Designing a minibinder for a Roseiflexus phasin domain

The starting design is an 89-residue minibinder whose two helices lie along a largely helical target, a phasin domain-containing protein from Roseiflexus. All structures and binding effects described here are computed predictions, and none has been measured.

Target sequence: MTNKNAEDAVRKTYSSAQEMVGKSVKAWTELVAVSTDMAYEMVLKNWNYSRSIRSSAEQALEDALNTQARFAKEMMGVWKDYAESVSDIISKTTRKE

Starting design: MSENEKLKEAVEEILKLLKKSQAKAEKYFKENIKSSEKVVKALKKNNADPNITKAMEKVVKTQTKEYETHKKSTKDEEKTLKEAIKALS

Structure prediction before any mutation:
Amino acid sequence: MTNKNAEDAVRKTYSSAQEMVGKSVKAWTELVAVSTDMAYEMVLKNWNYSRSIRSSAEQALEDALNTQARFAKEMMGVWKDYAESVSDIISKTTRKE
Amino acid sequence: MSENEKLKEAVEEILKLLKKSQAKAEKYFKENIKSSEKVVKALKKNNADPNITKAMEKVVKTQTKEYETHKKSTKDEEKTLKEAIKALS
């Protein structure tokens, strides 16, 4: 029979991992949307009607937009992998036999 | 091995995974912020419209704030896991 305090600690660990995934997905999605939309609209739409940006600035912006997209994907992956690994560890440790 | 010892080992493994995940996340945050900072620098060097430059500076500030918030959140989780390990010892 598991100690109730120890059982609560493991359950909190599982809940915390799932909550971190949810918060991370929401936060990264919001950050990507705000950053990408703002930068992309300002440069691409204004670029068509303005020459305030030169080739080197355009390249830096394209690189940053690609990096932002990769950031969002990689961050979701990091915390999804963490949550899945936590779930596997907890299941292995608490399975009844 | 007792159930508490098994749980302690599991939480220790989770703590190790959290630290590894934190390191990956930190790398991606820094990469993203640095790329946005390069845009700000390039915009200034090319005398871009100040409103565009200011908007990109706000992006960098937002990214930095989110990084610090994320870092604090993962440190708080680390503390929680360490307290659980202590309780299971």

The binder's first helix runs along the target's later helical residues, from T93 past Y82, W79 and F71 to S56. Its second helix returns along the target's earlier residues, from M42 past L31 and M20 to A6. Each candidate mutates the working design, the best binder so far, and is compared with it.

Problem 1. What does Y28->F/L88->I do to binding? Solution. Predicted binding is essentially unchanged, and the working design stays. On the first helix, phenylalanine covers target F71, E74, M75 and V78 as tyrosine does, suggesting the hydroxyl is dispensable. At the end of the second helix, isoleucine takes over leucine's contact with target A6.

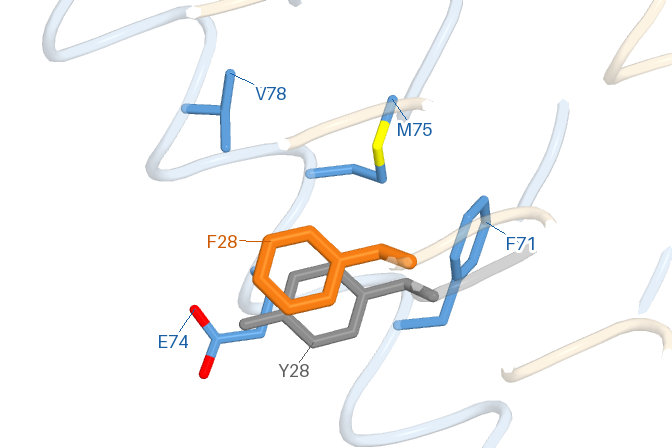
Y28->F beside target F71, E74, M75 and V78, with the old side chain gray, the new one orange and target residues blue. Dashes in these pictures mark polar contacts in a single prediction; a bond that most other predictions lack is treated as absent in the text.

Problem 2. How does A25->L/Y28->W/N32->D fare? Solution. It is predicted to weaken binding and is dropped. Leucine adds contact with target V78, but tryptophan leaves target F71 and M75. Aspartate forms a salt bridge with target R70 while giving up asparagine's hold on target Q68 and F71. Those losses may outweigh the gains, though no mutation is tested alone.

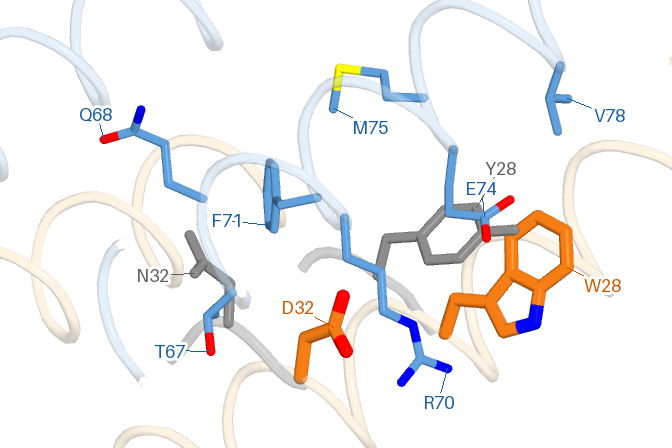
Y28->W and N32->D near target Q68, R70, F71 and M75.

Problem 3. What follows from F29->W/N47->Y/H70->F? Solution. The candidate performs about equally in silico and is not kept. Tryptophan meets the same target F71 and M75, and loop position 47 still makes no lasting contact. Phenylalanine at 70 stays against target W79 without histidine's hydrogen bond, and exchanges target M75 for M20.

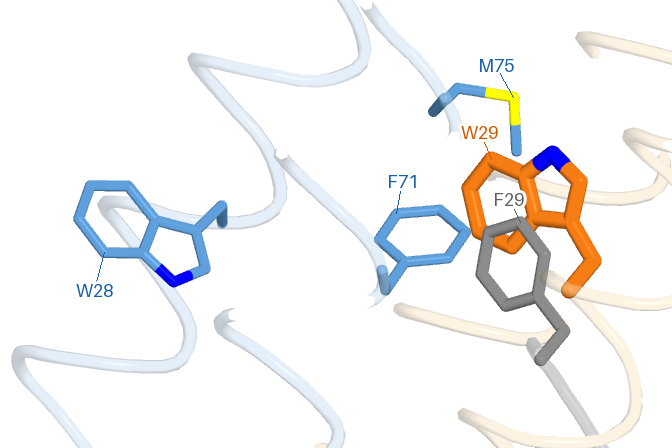
F29->W with target W28, F71 and M75.

Problem 4. What is the effect of S36->W, on the first helix? Solution. It is predicted to strengthen binding and becomes the working design. Serine has no persistent contact, whereas tryptophan lies against target S35, A39, L61, A64 and L65 and hydrogen-bonds to target Q68. The large ring probably fills a mostly hydrophobic space that serine leaves empty.

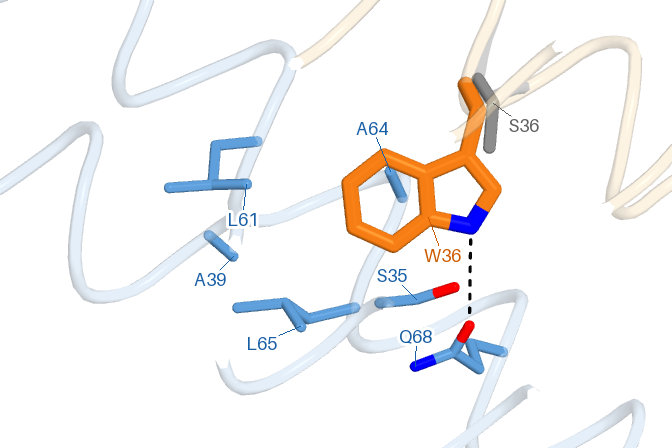
S36->W among target S35, A39, L61, A64, L65 and Q68.

Problem 5. How does T62->M/Q63->H, on the second helix, compare? Solution. It outperforms the working design in silico, and both mutations are carried forward. Threonine touches only target L31, while the longer methionine also reaches target V34 and M38. Histidine keeps glutamine's hydrogen bonds to target S35 and Q68 and adds packing against that serine. Greater hydrophobic coverage is a plausible cause, but the two contributions cannot be separated.

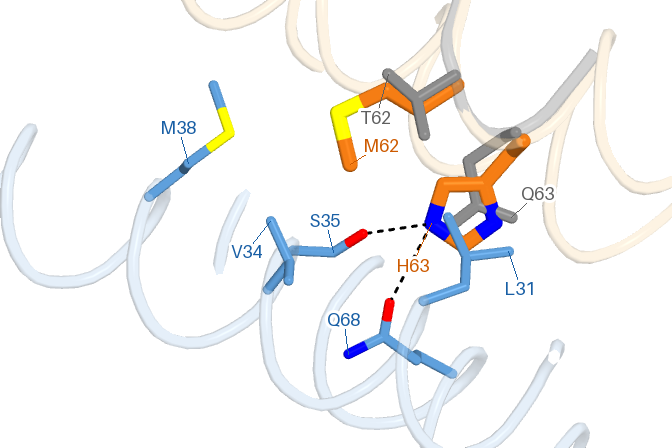
Q63->H and T62->M with target L31, V34, S35, M38 and Q68.

Problem 6. What happens with F29->Y/N46->G? Solution. Predicted binding holds level, so neither is adopted. Tyrosine retains target F71 and M75 and adds a hydrogen bond to target W28. Glycine loses the hydrogen bond to target S56 and only grazes target I53. The effects may cancel, or both may be small.

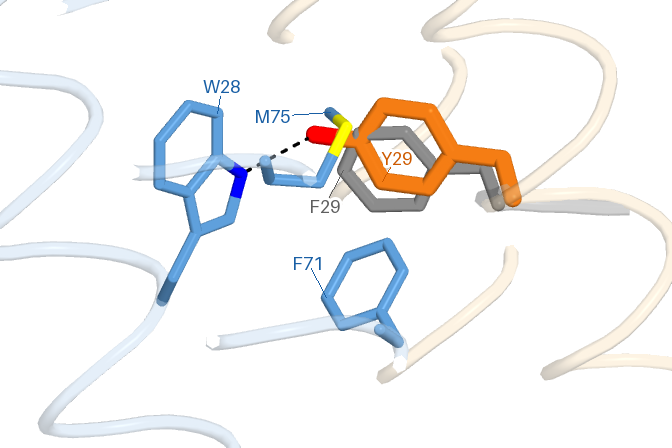
F29->Y beside target W28, F71 and M75.

Problem 7. How does F29->Y/I52->A/E77->H perform? Solution. This candidate is expected to be a stronger binder and becomes the working design. Tyrosine again hydrogen-bonds to target W28, while alanine keeps target M42 but releases N46 and Y49. Like glutamate, histidine contacts target S16, A17 and M20, but it also packs against and hydrogen-bonds to target Y82. That link may explain the gain, although it is never isolated.

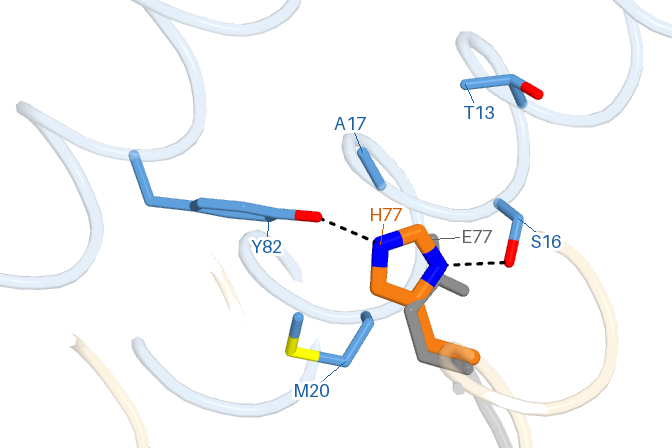
E77->H with target S16, A17, M20 and Y82.

Problem 8. What comes of K6->A/Y28->V? Solution. The complex is predicted to be about as stable, and the working design stands. Position 6 only brushes target T93 either way. Valine still touches target F71, E74 and M75, so a ring at 28 seems unnecessary, as does tyrosine's hydrogen bond to target E74.

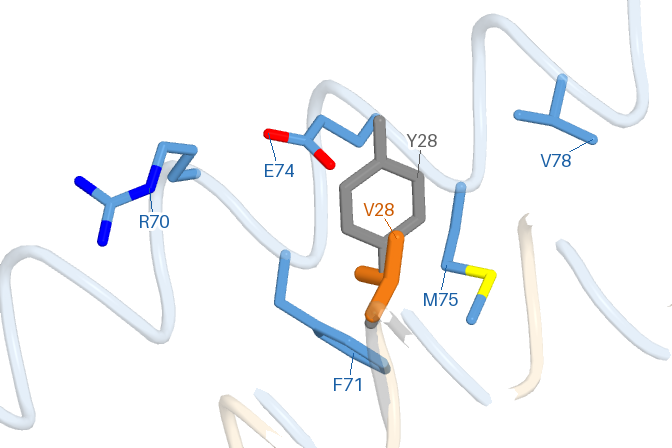
Y28->V near target F71, E74 and M75.

Problem 9. How does A10->Y/Y28->R fare? Solution. It ties in silico and is set aside. Tyrosine at 10 extends from target T93 to I89 and K92. Arginine preserves the packing at 28 and forms a salt bridge with target E74, while binder E31 loses its own with target R70, possibly an even trade.

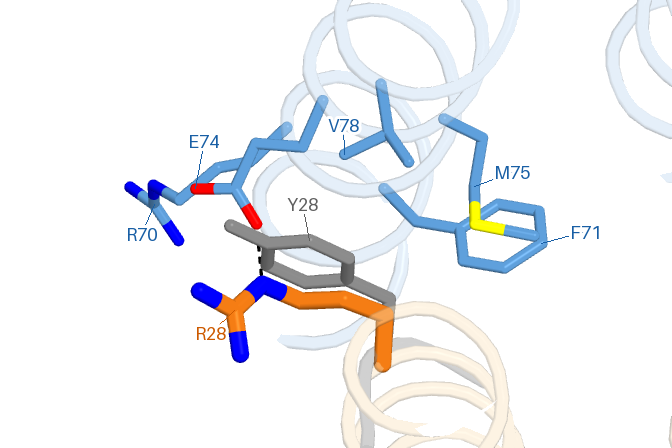
Y28->R near target R70, F71, E74 and M75.

Problem 10. What does Y29->H do? Solution. Expected binding is much the same, so tyrosine stays. Histidine keeps target F71 and M75 but drops the hydrogen bond to target W28, which suggests that bond contributes little.

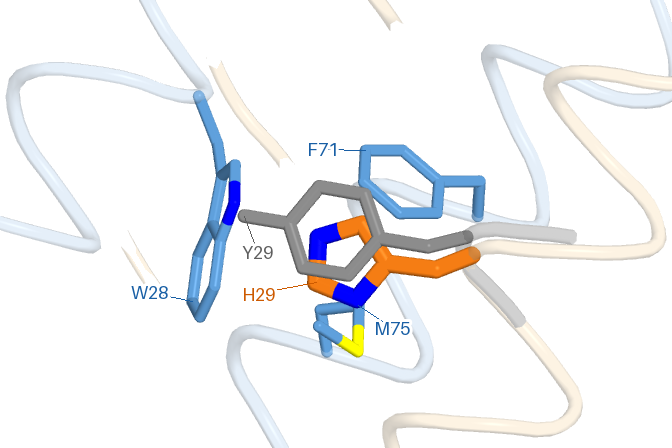
Y29->H with target W28, F71 and M75.

Problem 11. What is the effect of S73->L, on the second helix? Solution. No real change in binding is predicted, and serine remains. It scarcely reaches target M20, whereas leucine rests on target K23. A flexible, charged partner probably offers little hydrophobic burial.

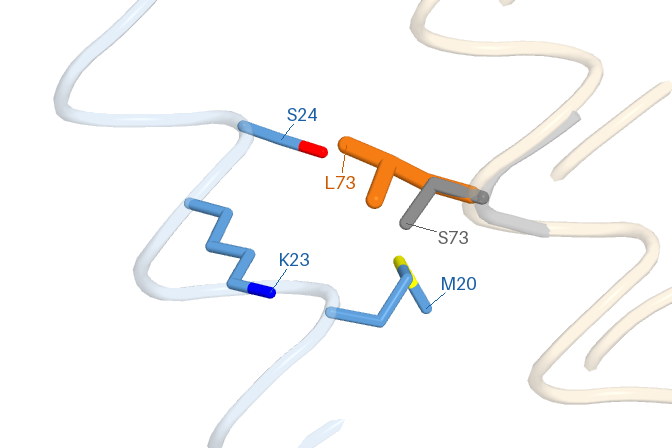
S73->L near target M20, K23 and S24.

Problem 12. How does K24->M, on the first helix, compare? Solution. It matches the working design in silico and is not retained. Both side chains lean on target V78, and lysine's hydrocarbon stem may already supply what methionine offers.

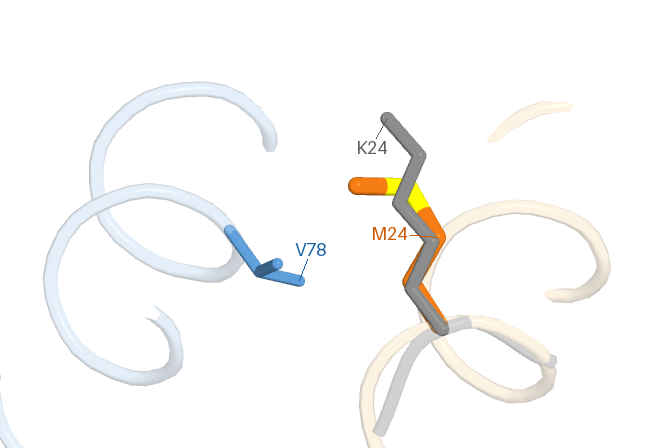
K24->M beside target V78.

Problem 13. What follows from Y28->A/E31->M? Solution. Predicted stability hardly moves, leaving the working design in place. Alanine keeps only target F71, and methionine gives up the salt bridge with target R70 for a faint touch on target T67. These interactions appear to carry little of the interface.

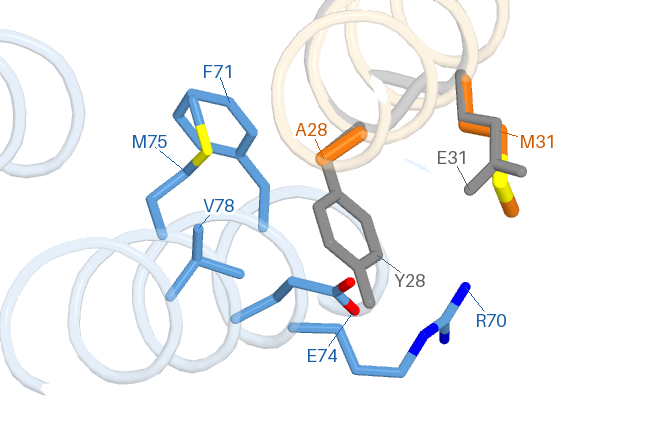
Y28->A and E31->M near target R70, F71, E74 and M75.

Problem 14. How does K6->Q/I14->L/A55->R perform? Solution. It is predicted to destabilize the complex and is discarded. Position 6 remains marginal. Leucine at 14 keeps target V86, I89 and I90 but loses Y82. Arginine at 55, on the second helix, pairs with target E41 yet sits near the like-charged target K45. Lost packing or repulsion could be responsible.

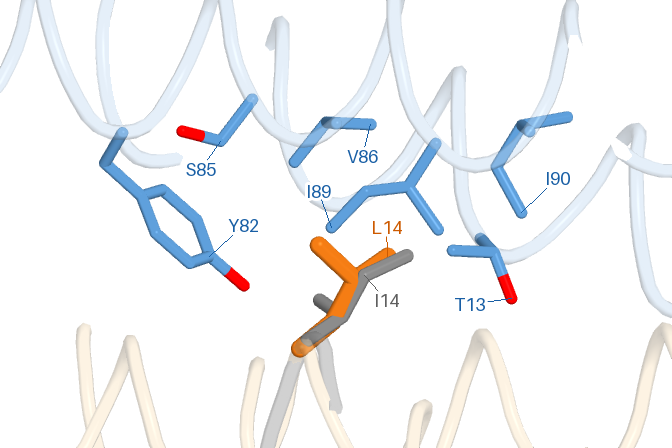
I14->L among target Y82, V86, I89 and I90.

Problem 15. What happens with L18->P/Y28->N? Solution. A weaker binder is expected, so neither mutation is kept. Proline loses leucine's contact with target W79, as do nearby binder S21 and A25. Asparagine loses target M75 and the hydrogen bond to target E74. Since position 28 tolerates even alanine, the likelier cause is proline, which lacks a backbone hydrogen-bond donor and can distort a helix.

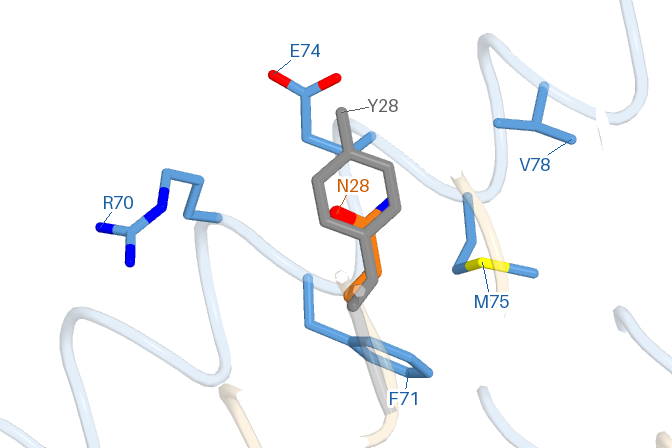
Y28->N near target F71, E74 and M75.

Problem 16. What does K24->H do? Solution. It is neutral in silico, and lysine stays. Histidine touches target V78 just as lysine and methionine do, so this position seems undemanding.

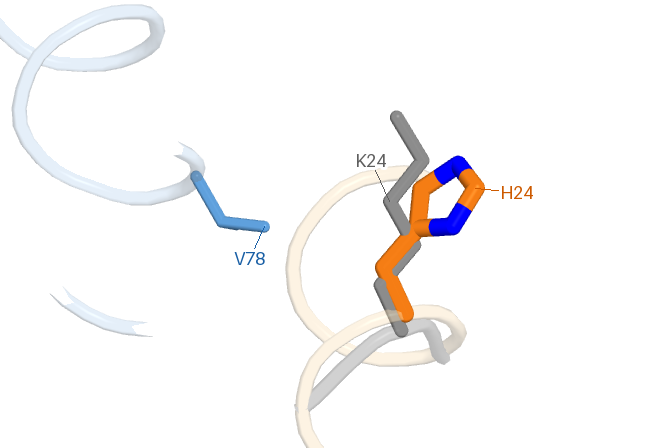
K24->H beside target V78.

Problem 17. How does A10->L/H63->T fare? Solution. It underperforms in silico and is dropped. Leucine adds target I89 and I90 to the contact with T93. The shorter threonine keeps target L31 but loses the hydrogen bond to target S35. Because bulky tyrosine is tolerated at 10, the change at 63 is the more likely cause, though this is an inference.

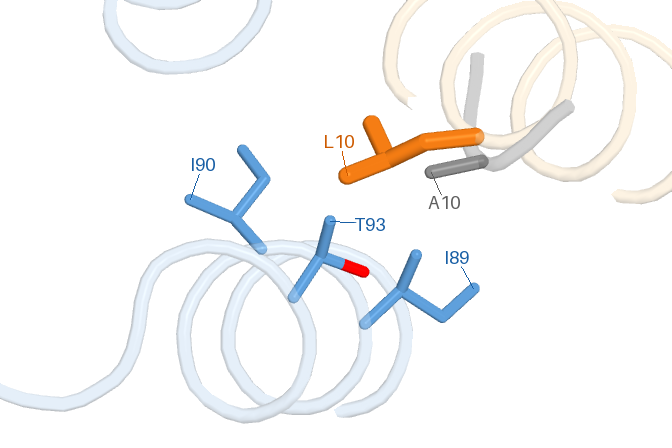
A10->L with target I89, I90 and T93.

The best design overall is candidate 7, carrying F29->Y/S36->W/I52->A/T62->M/Q63->H/E77->H. It is expected to be a far stronger binder than the starting design, and its interface is predicted with confidence.

Final design: MSENEKLKEAVEEILKLLKKSQAKAEKYYKENIKSWEKVVKALKKNNADPNATKAMEKVVKMHTKEYETHKKSTKDHEKTLKEAIKALS

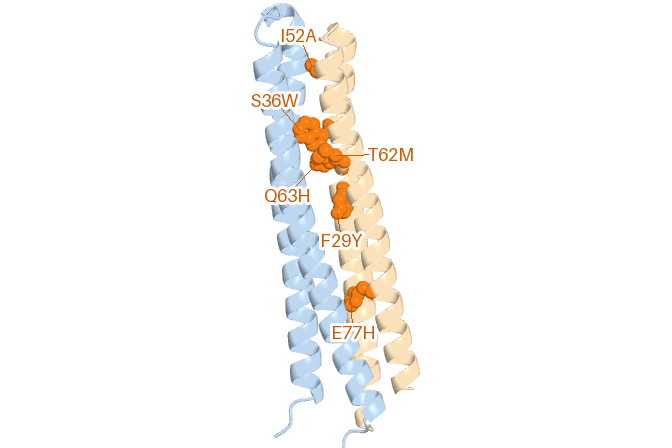
The final complex, with the target pale blue, the binder pale orange and side chains that differ from the start as orange spheres.

The predictions favor a binder that fills this target's hydrophobic spaces while meeting the polar groups beside them. The clearest case is tryptophan at binder position 36, against target L61, L65 and Q68. Support from combined mutations points to methionine at 62 across target L31, V34 and M38, a hydrogen-bonding side chain such as histidine at 63 for target S35, and histidine at 77 between target S16 and Y82. Binder I14 and L18 appear worth preserving as hydrophobic partners for the target surface from W79 to I90.

Binder position 29 accepts various aromatic rings against target F71 and M75, and positions 24 and 28 are fairly permissive, while extra bulk at 10 or 73 brings no predicted gain. With the caution that each comes from a combined candidate, the predictions disfavor proline within the first helix, threonine at 63, a positive charge near target K45, and trading away contacts with target Q68 and F71 for a salt bridge.